Student: How can a binder grip a site that mixes greasy side chains, acidic groups and exposed backbone? The target is the helicase/secretion neighborhood CpaE-like protein from Sanguibacter.

Target sequence: MAHDRTGDHRTGGDDGSGAGRPRGGTGTVIGVVGARGGAGASVFAAALAAVAAREGARTVLVDGARDGGGLDVLLGIEEEPGLRWPDLHSARGEVVGDQLHALLPRWRDAGVLSADRTRPGALPDDVPRDVVGALTLVCDVVVHDVPTALAGRWSGGCTAWVVLACRDLSSVAGAIALDGVLDRGVAAGVVVRGPAAGRLTALDVATASGLDLWGELRPARSMTADLERGAGPRLSRRSRGLGAVAMDVLTRVCAAGRVTGTRDWALR

Starting binder: MSLNDFFRDRLSKHGNDEYYIKGAYVVYETDQFIMIEAKPKNTDKTFIFIYPKDTSPESIIEYMNKYAKRFEEYLRRYDRDR

Predicted structure:
């Protein structure tokens, strides 16, 4: 018999869940990492988060460089009120994710959990684990901008990994190293950006790295100028533009599945 | 009174059926935020809540209590569905 004695909690409609409740279960967690310094990982992570939020997903962008210059500076929101990593120093255990998400500064409707360059200091190791875990329970999409050195540490906690690479040998070497560190049970692909230092194509980089080619970004001569305006990257929808490639990657990754272990009551 | 004194006063009062939490304490604060550890009744779970510093103590305890109530209702549903 498929029902309990009361029968009312599994039939829907009258269990109090309301027709507008958008999700049940854990969201998609995308790790973003650069094959080398300057590969554009943080910019692409922001693009993924913004595109996800634009599509109606409850979204957070997580700054994995917790003692760095801050994604808030990159995105031009460093003056916006809201939680930064130093505010979470003792956030260990069962952190209430809805409050956490609600208190974040926003960029293009995505929550952003940024470092704060004005409040340096180490966090206990279990704080980032538990904070990211809490956000995963309540967000549809979590984009984690992870420093290359920490990719292995976060490897098993992601639905998928996106490796940002340039068309040069340094990126190939870095991507090979990352492929050896990332969990083989988790999908991983490379997004390659130009210009080329030589004759390497985007496919050459992916093939030599052992990673699937998930996208190729058109060289953007205005990228530096856009970031210097202090409003974050422009999300071009043109072929191989940042917004278009981010959308393609998001679509691919969302089909890959979700992290499990979430309780329904945590989503309220 | 301090926020911890407020919690102690409200949560230790006789009549107890109003609250689904048995203890709450400030465990961290910055210039802008307060972090509170709260323990629901009838469980060994501990939840971490975060509030802007200017949040009224009434609003804090009301939210925490509502959250603990939802958790207790979840636990009762889980037991019935086994």
């Amino acid at each position: 018999m498929a029902h309990d004695r009361t029968g009312d909690h599994r039939t829907g409609g009258d269990d109090g869940s309301g027709a507008g409740r958008p999700r049940g279960g854990t969201g998609t967690v995308i790790g973003v990492v650069g094959a080398r310094g300057g590969a554009g990982a943080s910019v692409f992570a922001a693009a993924l988060a913004a595109v996800a939020a634009r599509e109606g997903a409850r979204t957070v962008l997580v700054d994995g460089a917790r003692d760095g210059g801050g994604l808030d500076v990159l995105l031009g929101i460093e003056e916006e009120p809201g939680l930064r990593w130093p505010d979470l120093h003792s956030a260990r255990g069962e952190v209430v994710g809805d409050q956490l998400h609600a208190l974040l500064p926003r960029w293009r409707d995505a929550g952003v959990l940024s470092a704060d360059r004005t409040r340096p200091g180490a966090l206990p190791d279990d704080v980032p684990r538990d904070v990211v875990g809490a956000l995963t329970l309540v967000c549809d999409v979590v984009v984690h901008d992870v420093p290359t050195a920490l990719a292995g540490r976060w490897s098993g906690g992601c639905t998928a990994w996106v490796v940002l690479a340039c068309r040069d040998l340094s990126s190939v070497a870095g991507a090979i190293a990352l492929d050896g560190v990332l969990d083989r049970g988790v999908a991983a692909g490379v997004v390659v950006r130009g210009p080329a230092a030589g004759r390497l194509t985007a496919l050459d980089v992916a093939t030599a790295s052992g990673l699937d080619l998930w996208g190729e970004l058109r060289p953007a001569r205005s990228m530096t100028a856009d970031l210097e305006r202090g409003a974050g990257p422009r999300l071009s929808r043109r072929s191989r533009g940042l917004g278009a490639v981010a959308m393609d990657v998001l679509t691919r990754v969302c089909a890959a599945g979700r992290v499990t272990g979430t309780r329904d009551w945590a989503l309220r | 009174m301090s926020l911890n004194d407020f919690f102690r006063d409200r949560l230790s009062k006789h009549g107890n059926d109003e609250y689904y939490i048995k203890g709450a304490y400030v465990v961290y604060e910055t210039d802008q935020f307060i972090m509170i550890e709260a323990k629901p009744k009838n469980t060994d779970k501990t939840f971490i809540f975060i509030y802007p510093k200017d949040t009224s103590p009434e609003s804090i305890i009301e939210y925490m209590n509502k959250y603990a109530k939802r958790f207790e209702e979840y636990l009762r549903r889980y037991d019935r569905d086994r």

Tutor: It must cover nonpolar surface while giving polar groups partners. Every structure and binding outcome here is a computer prediction, not a measurement.

Student: The first round changes the binder with Y28->D, Y74->E and R80->G. What happens?

Tutor: Predicted binding stays about level, so the start is retained. Binder D28 trades tyrosine's contacts with target P86, D87 and H89 for a hydrogen bond to S90. Contacts with target W265 and H9 disappear at the other positions.

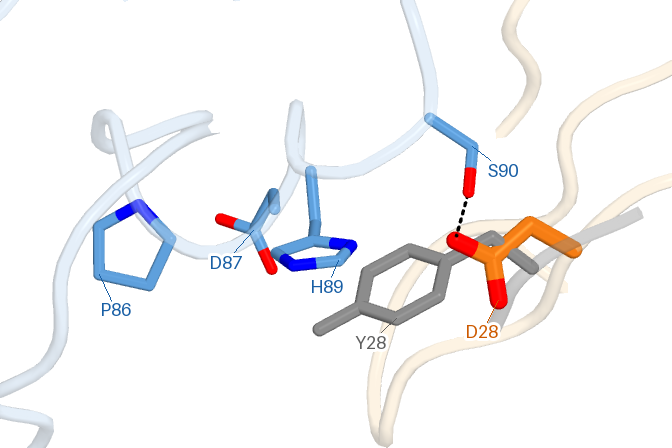
Y28->D, old side chain gray and new orange, with target P86, D87, H89 and S90 in blue. In every panel, a dashed line is a polar contact in that particular model; the text follows the consensus of the predictions, so the two can differ.

Student: What about F33->V, M35->I and P52->V?

Tutor: The modelled interface deteriorates sharply. On the binder's second strand, F33 covered target G82, L83, D87 and L103; valine reaches only L83. Binder I35 merely grazes methionine's former partners, so lost packing is a likely cause.

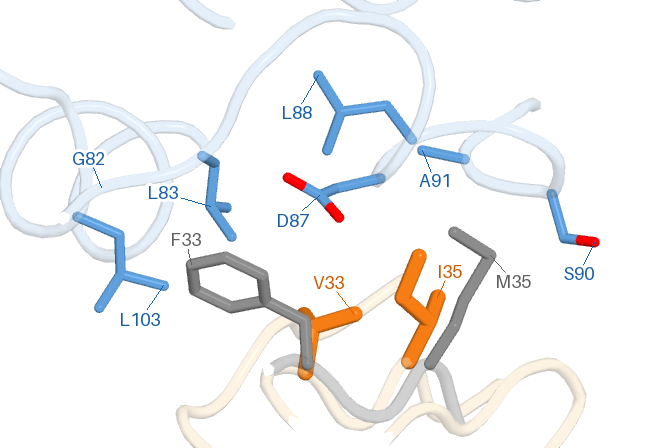
F33->V and M35->I with target L83, L88 and L103.

Student: And T30->D, Y63->T and Y67->W?

Tutor: These are expected to hurt badly, and no reliable pose emerges. Binder T30 hydrogen-bonded to target D87, which aspartate might repel, while the tyrosines lay against target Q99, V96 and W265. Any of these changes could be responsible.

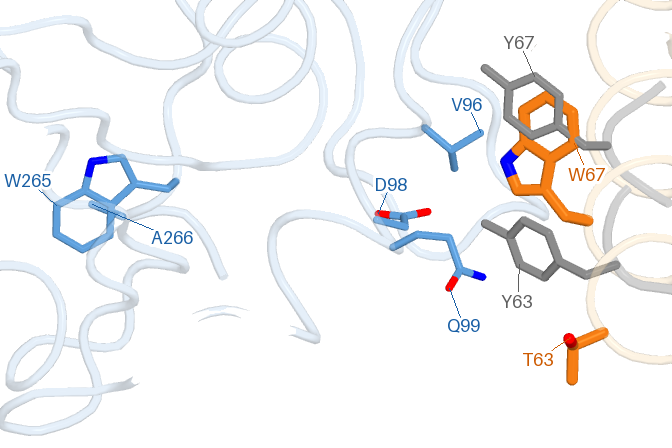
Y67->W and Y63->T with target V96, Q99 and W265.

Student: How do F71->A, Y74->E and R80->G fare?

Tutor: Predicted binding is essentially unchanged, and they are not kept. These second-helix positions let go of target W265 and H9, suggesting that those contacts are dispensable.

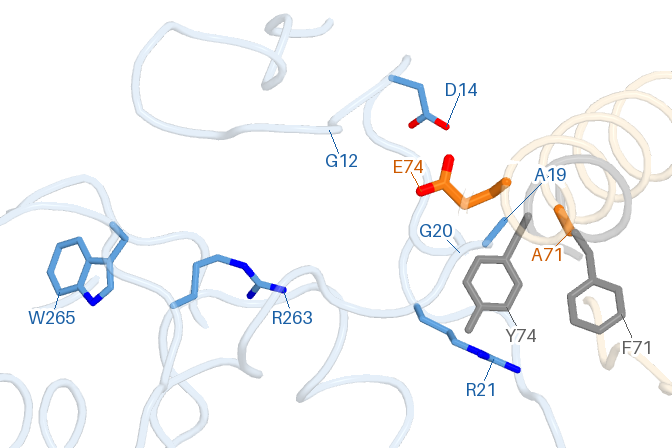
Y74->E and F71->A with target G20, R21 and W265.

Student: What follows from K45->R, T46->K and R70->N?

Tutor: The modelled interface improves, making this the best design so far. In a binder loop, R45 keeps lysine's salt bridge to target E94 and adds packing, perhaps through its broad, flat tip. Binder I48 also gains packing there, while K46 only brushes it, and position 70 loses target R268. No single change can claim the gain.

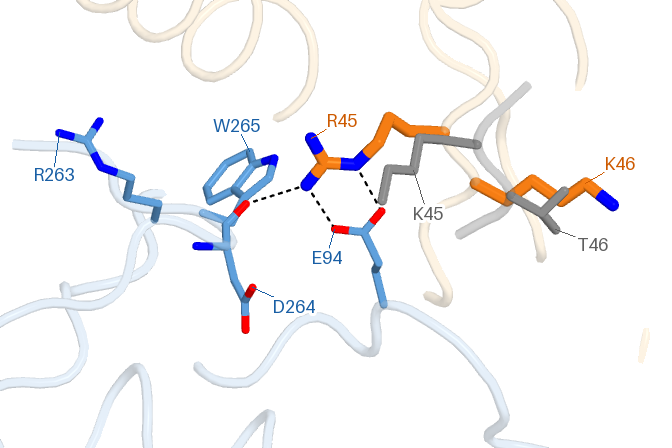
K45->R and T46->K with target E94 and W265.

Student: Building on that, what do Y51->N, Y74->V and Y78->H do?

Tutor: They are predicted to diminish binding. Binder N51 still hydrogen-bonds to target Q99 but lacks the ring's packing, which may explain the loss. Neither helix position has a steady contact before or after.

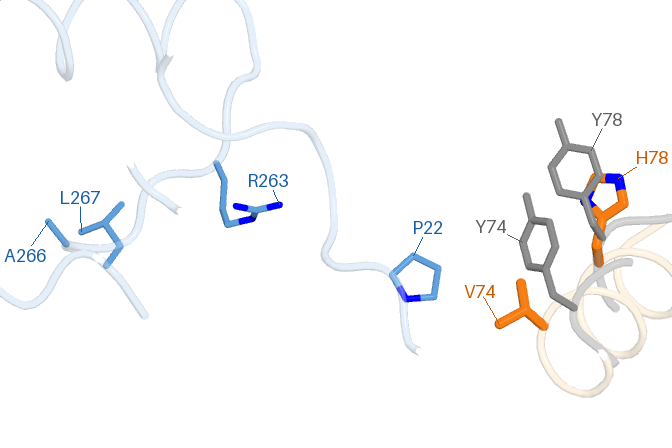
Y74->V and Y78->H with target P22, A266 and L267.

Student: Suppose the changes are F47->Y, I50->M and N70->Y?

Tutor: The modelled interface deteriorates. On the binder's third strand, position 50 exchanges target L83 for L100, and binder T30 loses its hydrogen bond to target D87. New contacts from binder Y70 to target R21 and P22 apparently cannot compensate.

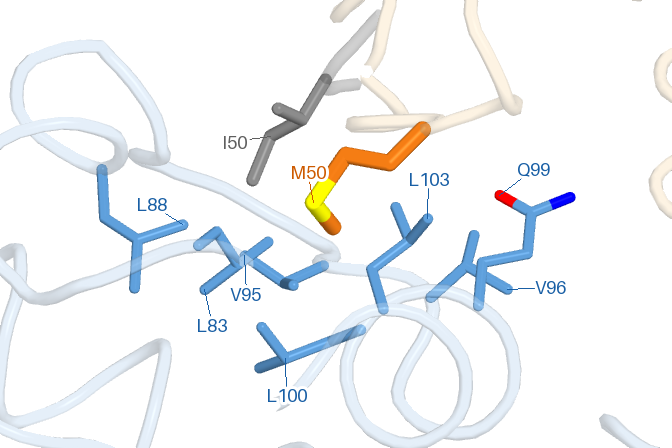
I50->M with target L83, L100 and L103.

Student: What of Y28->H, F33->Y and F47->Y?

Tutor: They are predicted to diminish binding greatly. Binder H28 keeps target S90 but loses D87 and H89, and packing on target E94 and Q99 thins elsewhere. This happens despite new hydrogen bonds from binder Y33 to the target backbone.

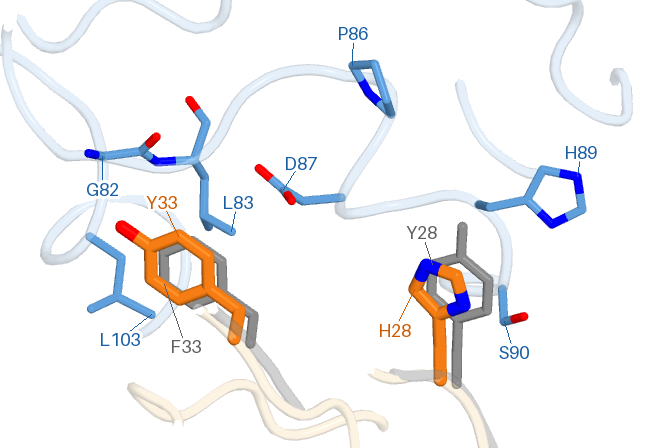
F33->Y and Y28->H with target G82, L83 and S90.

Student: And Y28->Q, F33->Y and Y74->E?

Tutor: The modelled interface holds about steady, and nothing is carried forward. Binder Q28 hydrogen-bonds to the backbone of target P86, H89 and S90, while binder Y33 preserves the ring's packing. Tyrosine at 33 therefore seems unlikely to explain the previous loss alone.

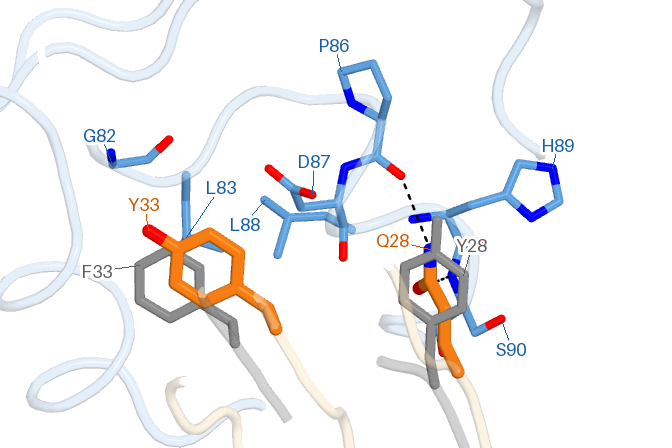
Y28->Q and F33->Y with target G82, P86, H89 and S90.

Student: How about V27->Y, F33->V and Y67->V?

Tutor: Expect these to hurt severely. Binder V33 again reaches only target L83, and binder V67 loses target V96 and W265. Removing both rings probably outweighs the new hydrogen bond from binder Y27 to target S90.

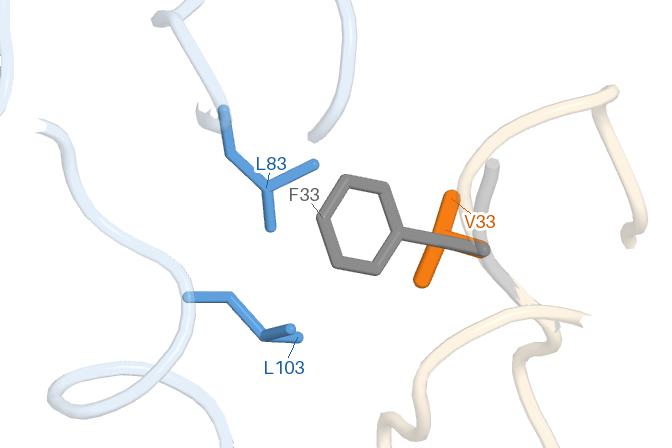
F33->V with target L83 and L103, the old binder overlaid on the new pose.

Student: What do Y28->F, I50->V and Y63->F bring?

Tutor: They are expected to hurt. Both rings keep their partners, and binder V50 even adds target L100, so the contacts do not explain the decline.

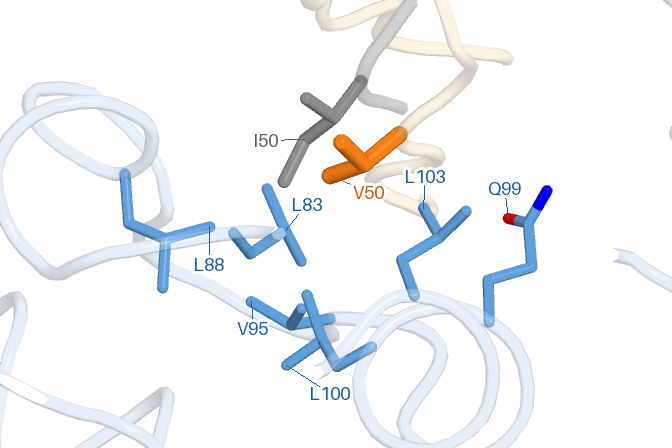
I50->V with target L83, L100 and L103.

Student: And a round with I48->L, I50->L and Y67->P?

Tutor: The modelled interface deteriorates drastically, leaving the binder's placement uncertain. The isoleucines made backbone hydrogen bonds to target E94, V96 and Q99. Leucine favors strands less, and proline could disrupt the helix that faced target W265, but these effects cannot be separated.

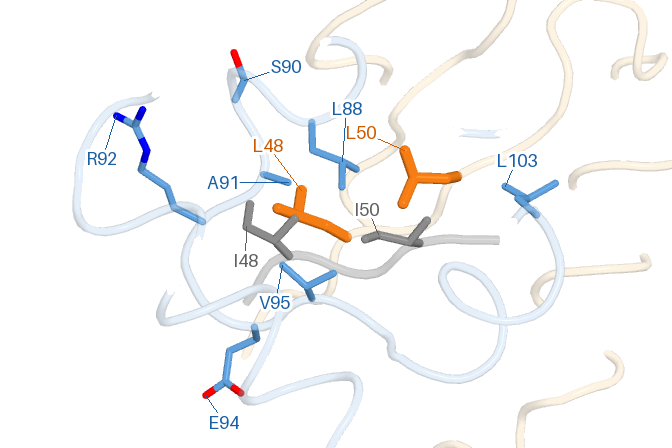
I48->L and I50->L with target E94, V95 and L103.

Student: What happens with R45->S, F47->W and I50->E?

Tutor: Predicted binding diminishes steeply, and the binder sits differently. The salt bridge to target E94 is gone, and binder E50 pairs with target R5. A charge probably suits isoleucine's greasy spot beside target L83 and L103 poorly.

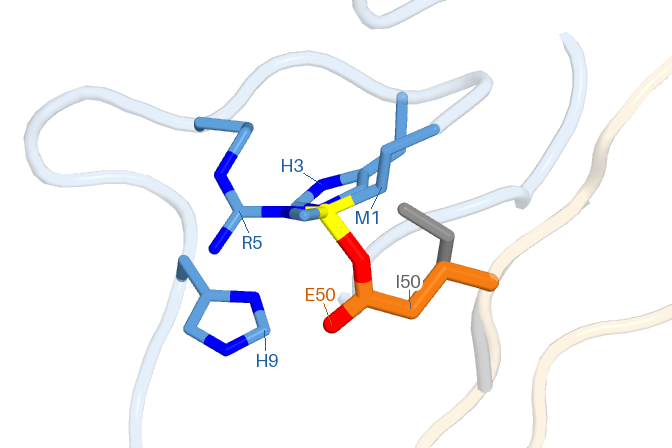
I50->E with target H3 and R5, the old binder overlaid on the new pose.

Student: Then F33->H, F47->Y and Y67->I?

Tutor: This set is expected to hurt greatly, and it yields no dependable pose. Histidine may be too polar for target L83 and L103, and isoleucine may not replace tyrosine against target V96 and W265.

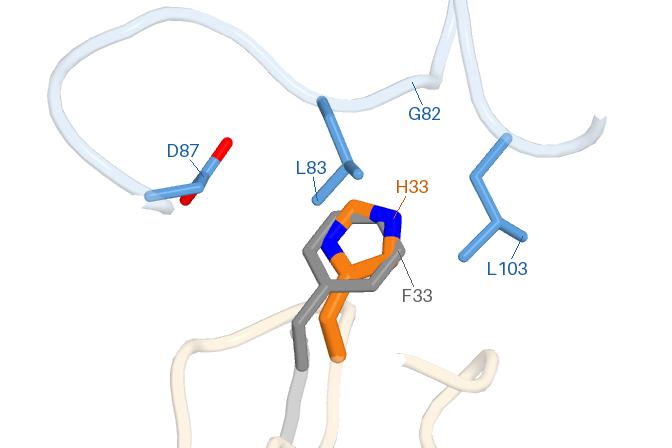
F33->H with target G82, L83, D87 and L103.

Student: Where do F33->E, F47->V and F49->L lead?

Tutor: The modelled interface deteriorates heavily. The binder adopts another pose, with positions 33 and 49 making no stable contact and V47 only skimming target G97. Losing three aromatic rings while adding a charge plausibly undoes the nonpolar fit.

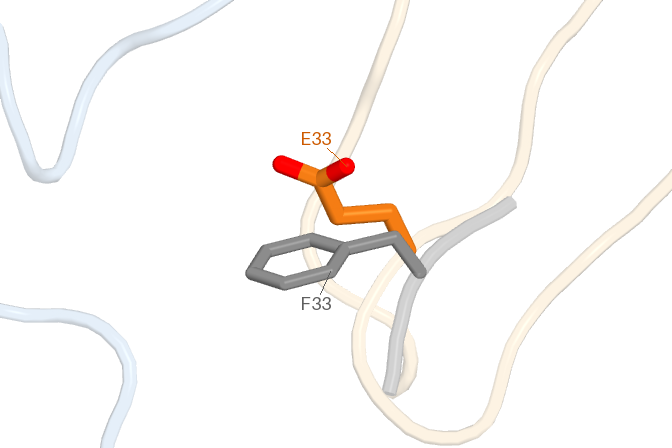
F33->E, with the old binder overlaid on the new pose.

Student: What about F47->Y, Y51->F and N70->V?

Tutor: They are predicted to diminish binding. Without the hydroxyl, binder F51 still rests on target Q99 but loses its hydrogen bond, a possible cause. Binder Y47 stays on target E94, and binder V70 settles against target G20 and R21.

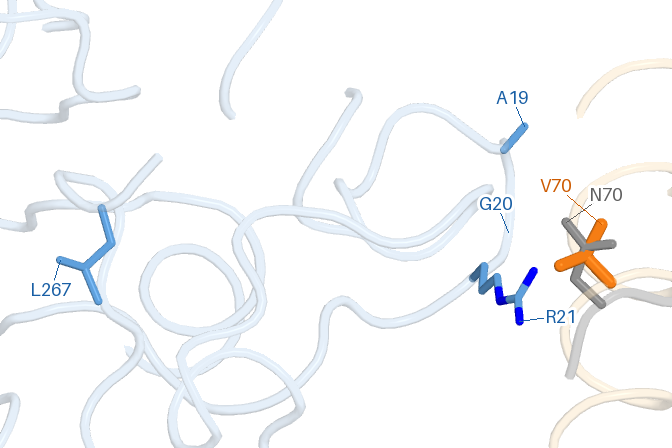
N70->V with target G20 and R21.

Student: And T30->S, M35->L and K66->Q?

Tutor: These are predicted to boost binding, and they are kept. Binder S30 preserves the hydrogen bond to target D87, while binder L35 holds target L88 and A91 but releases S90. Binder Q66 has no steady partner. As the pose shifts, binder K46 gains a backbone hydrogen bond with target E94, and binder I48 reaches target A91 and R92. The changes together may seat the third strand better.

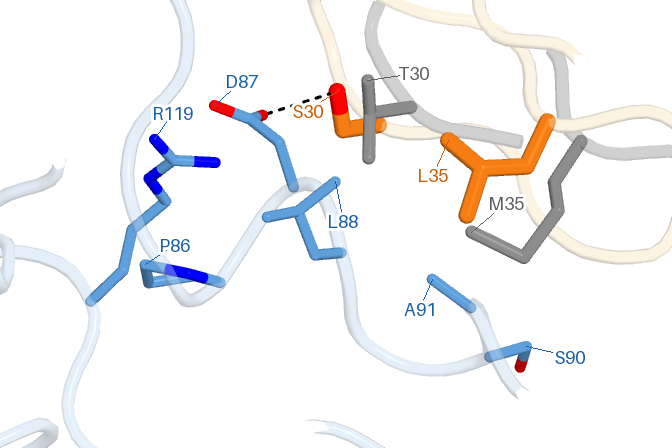
M35->L and T30->S with target D87, L88 and A91.

Student: Which design is best overall?

Tutor: The one carrying T30->S, M35->L, K45->R, T46->K, K66->Q and R70->N, whose modelled interface is confident and greatly improved over the start: MSLNDFFRDRLSKHGNDEYYIKGAYVVYESDQFILIEAKPKNTDRKFIFIYPKDTSPESIIEYMNQYAKNFEEYLRRYDRDR

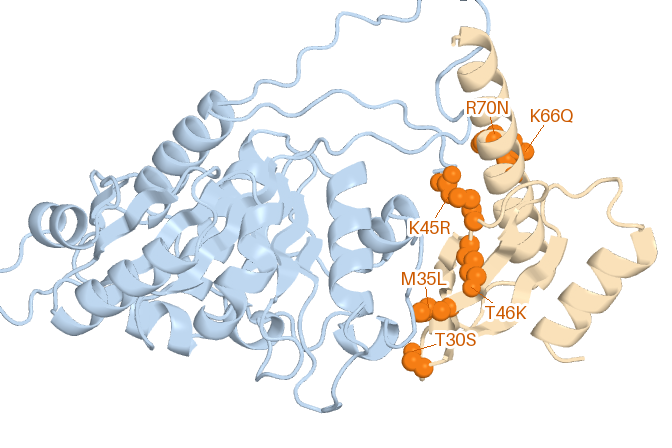
The final complex, target pale blue and binder pale orange, with side chains that differ from the start as orange spheres.

Student: So what does this target want from a binder?

Tutor: The predictions favor a strand that pairs with the backbone of target E94 and V96, with binder I48 and I50 covering nearby nonpolar surface and F47 and F49 alongside. They favor phenylalanine, or possibly tyrosine, at binder 33 against target L83 and L103, and leucine at 35 against target L88 and A91.

Around that core, they favor a small hydroxyl side chain at binder 30 for target D87, arginine at 45 for target E94, tyrosine at 51 to both cover and hydrogen-bond target Q99, and tyrosine at 67 for target V96 and W265. Binder positions 71, 74 and 80 seem less demanding.

They disfavor shrinking 33 or 67, placing acids at 30, 33 or 50, and replacing F47 or I50. Because the changes always came in groups, each preference remains an inference.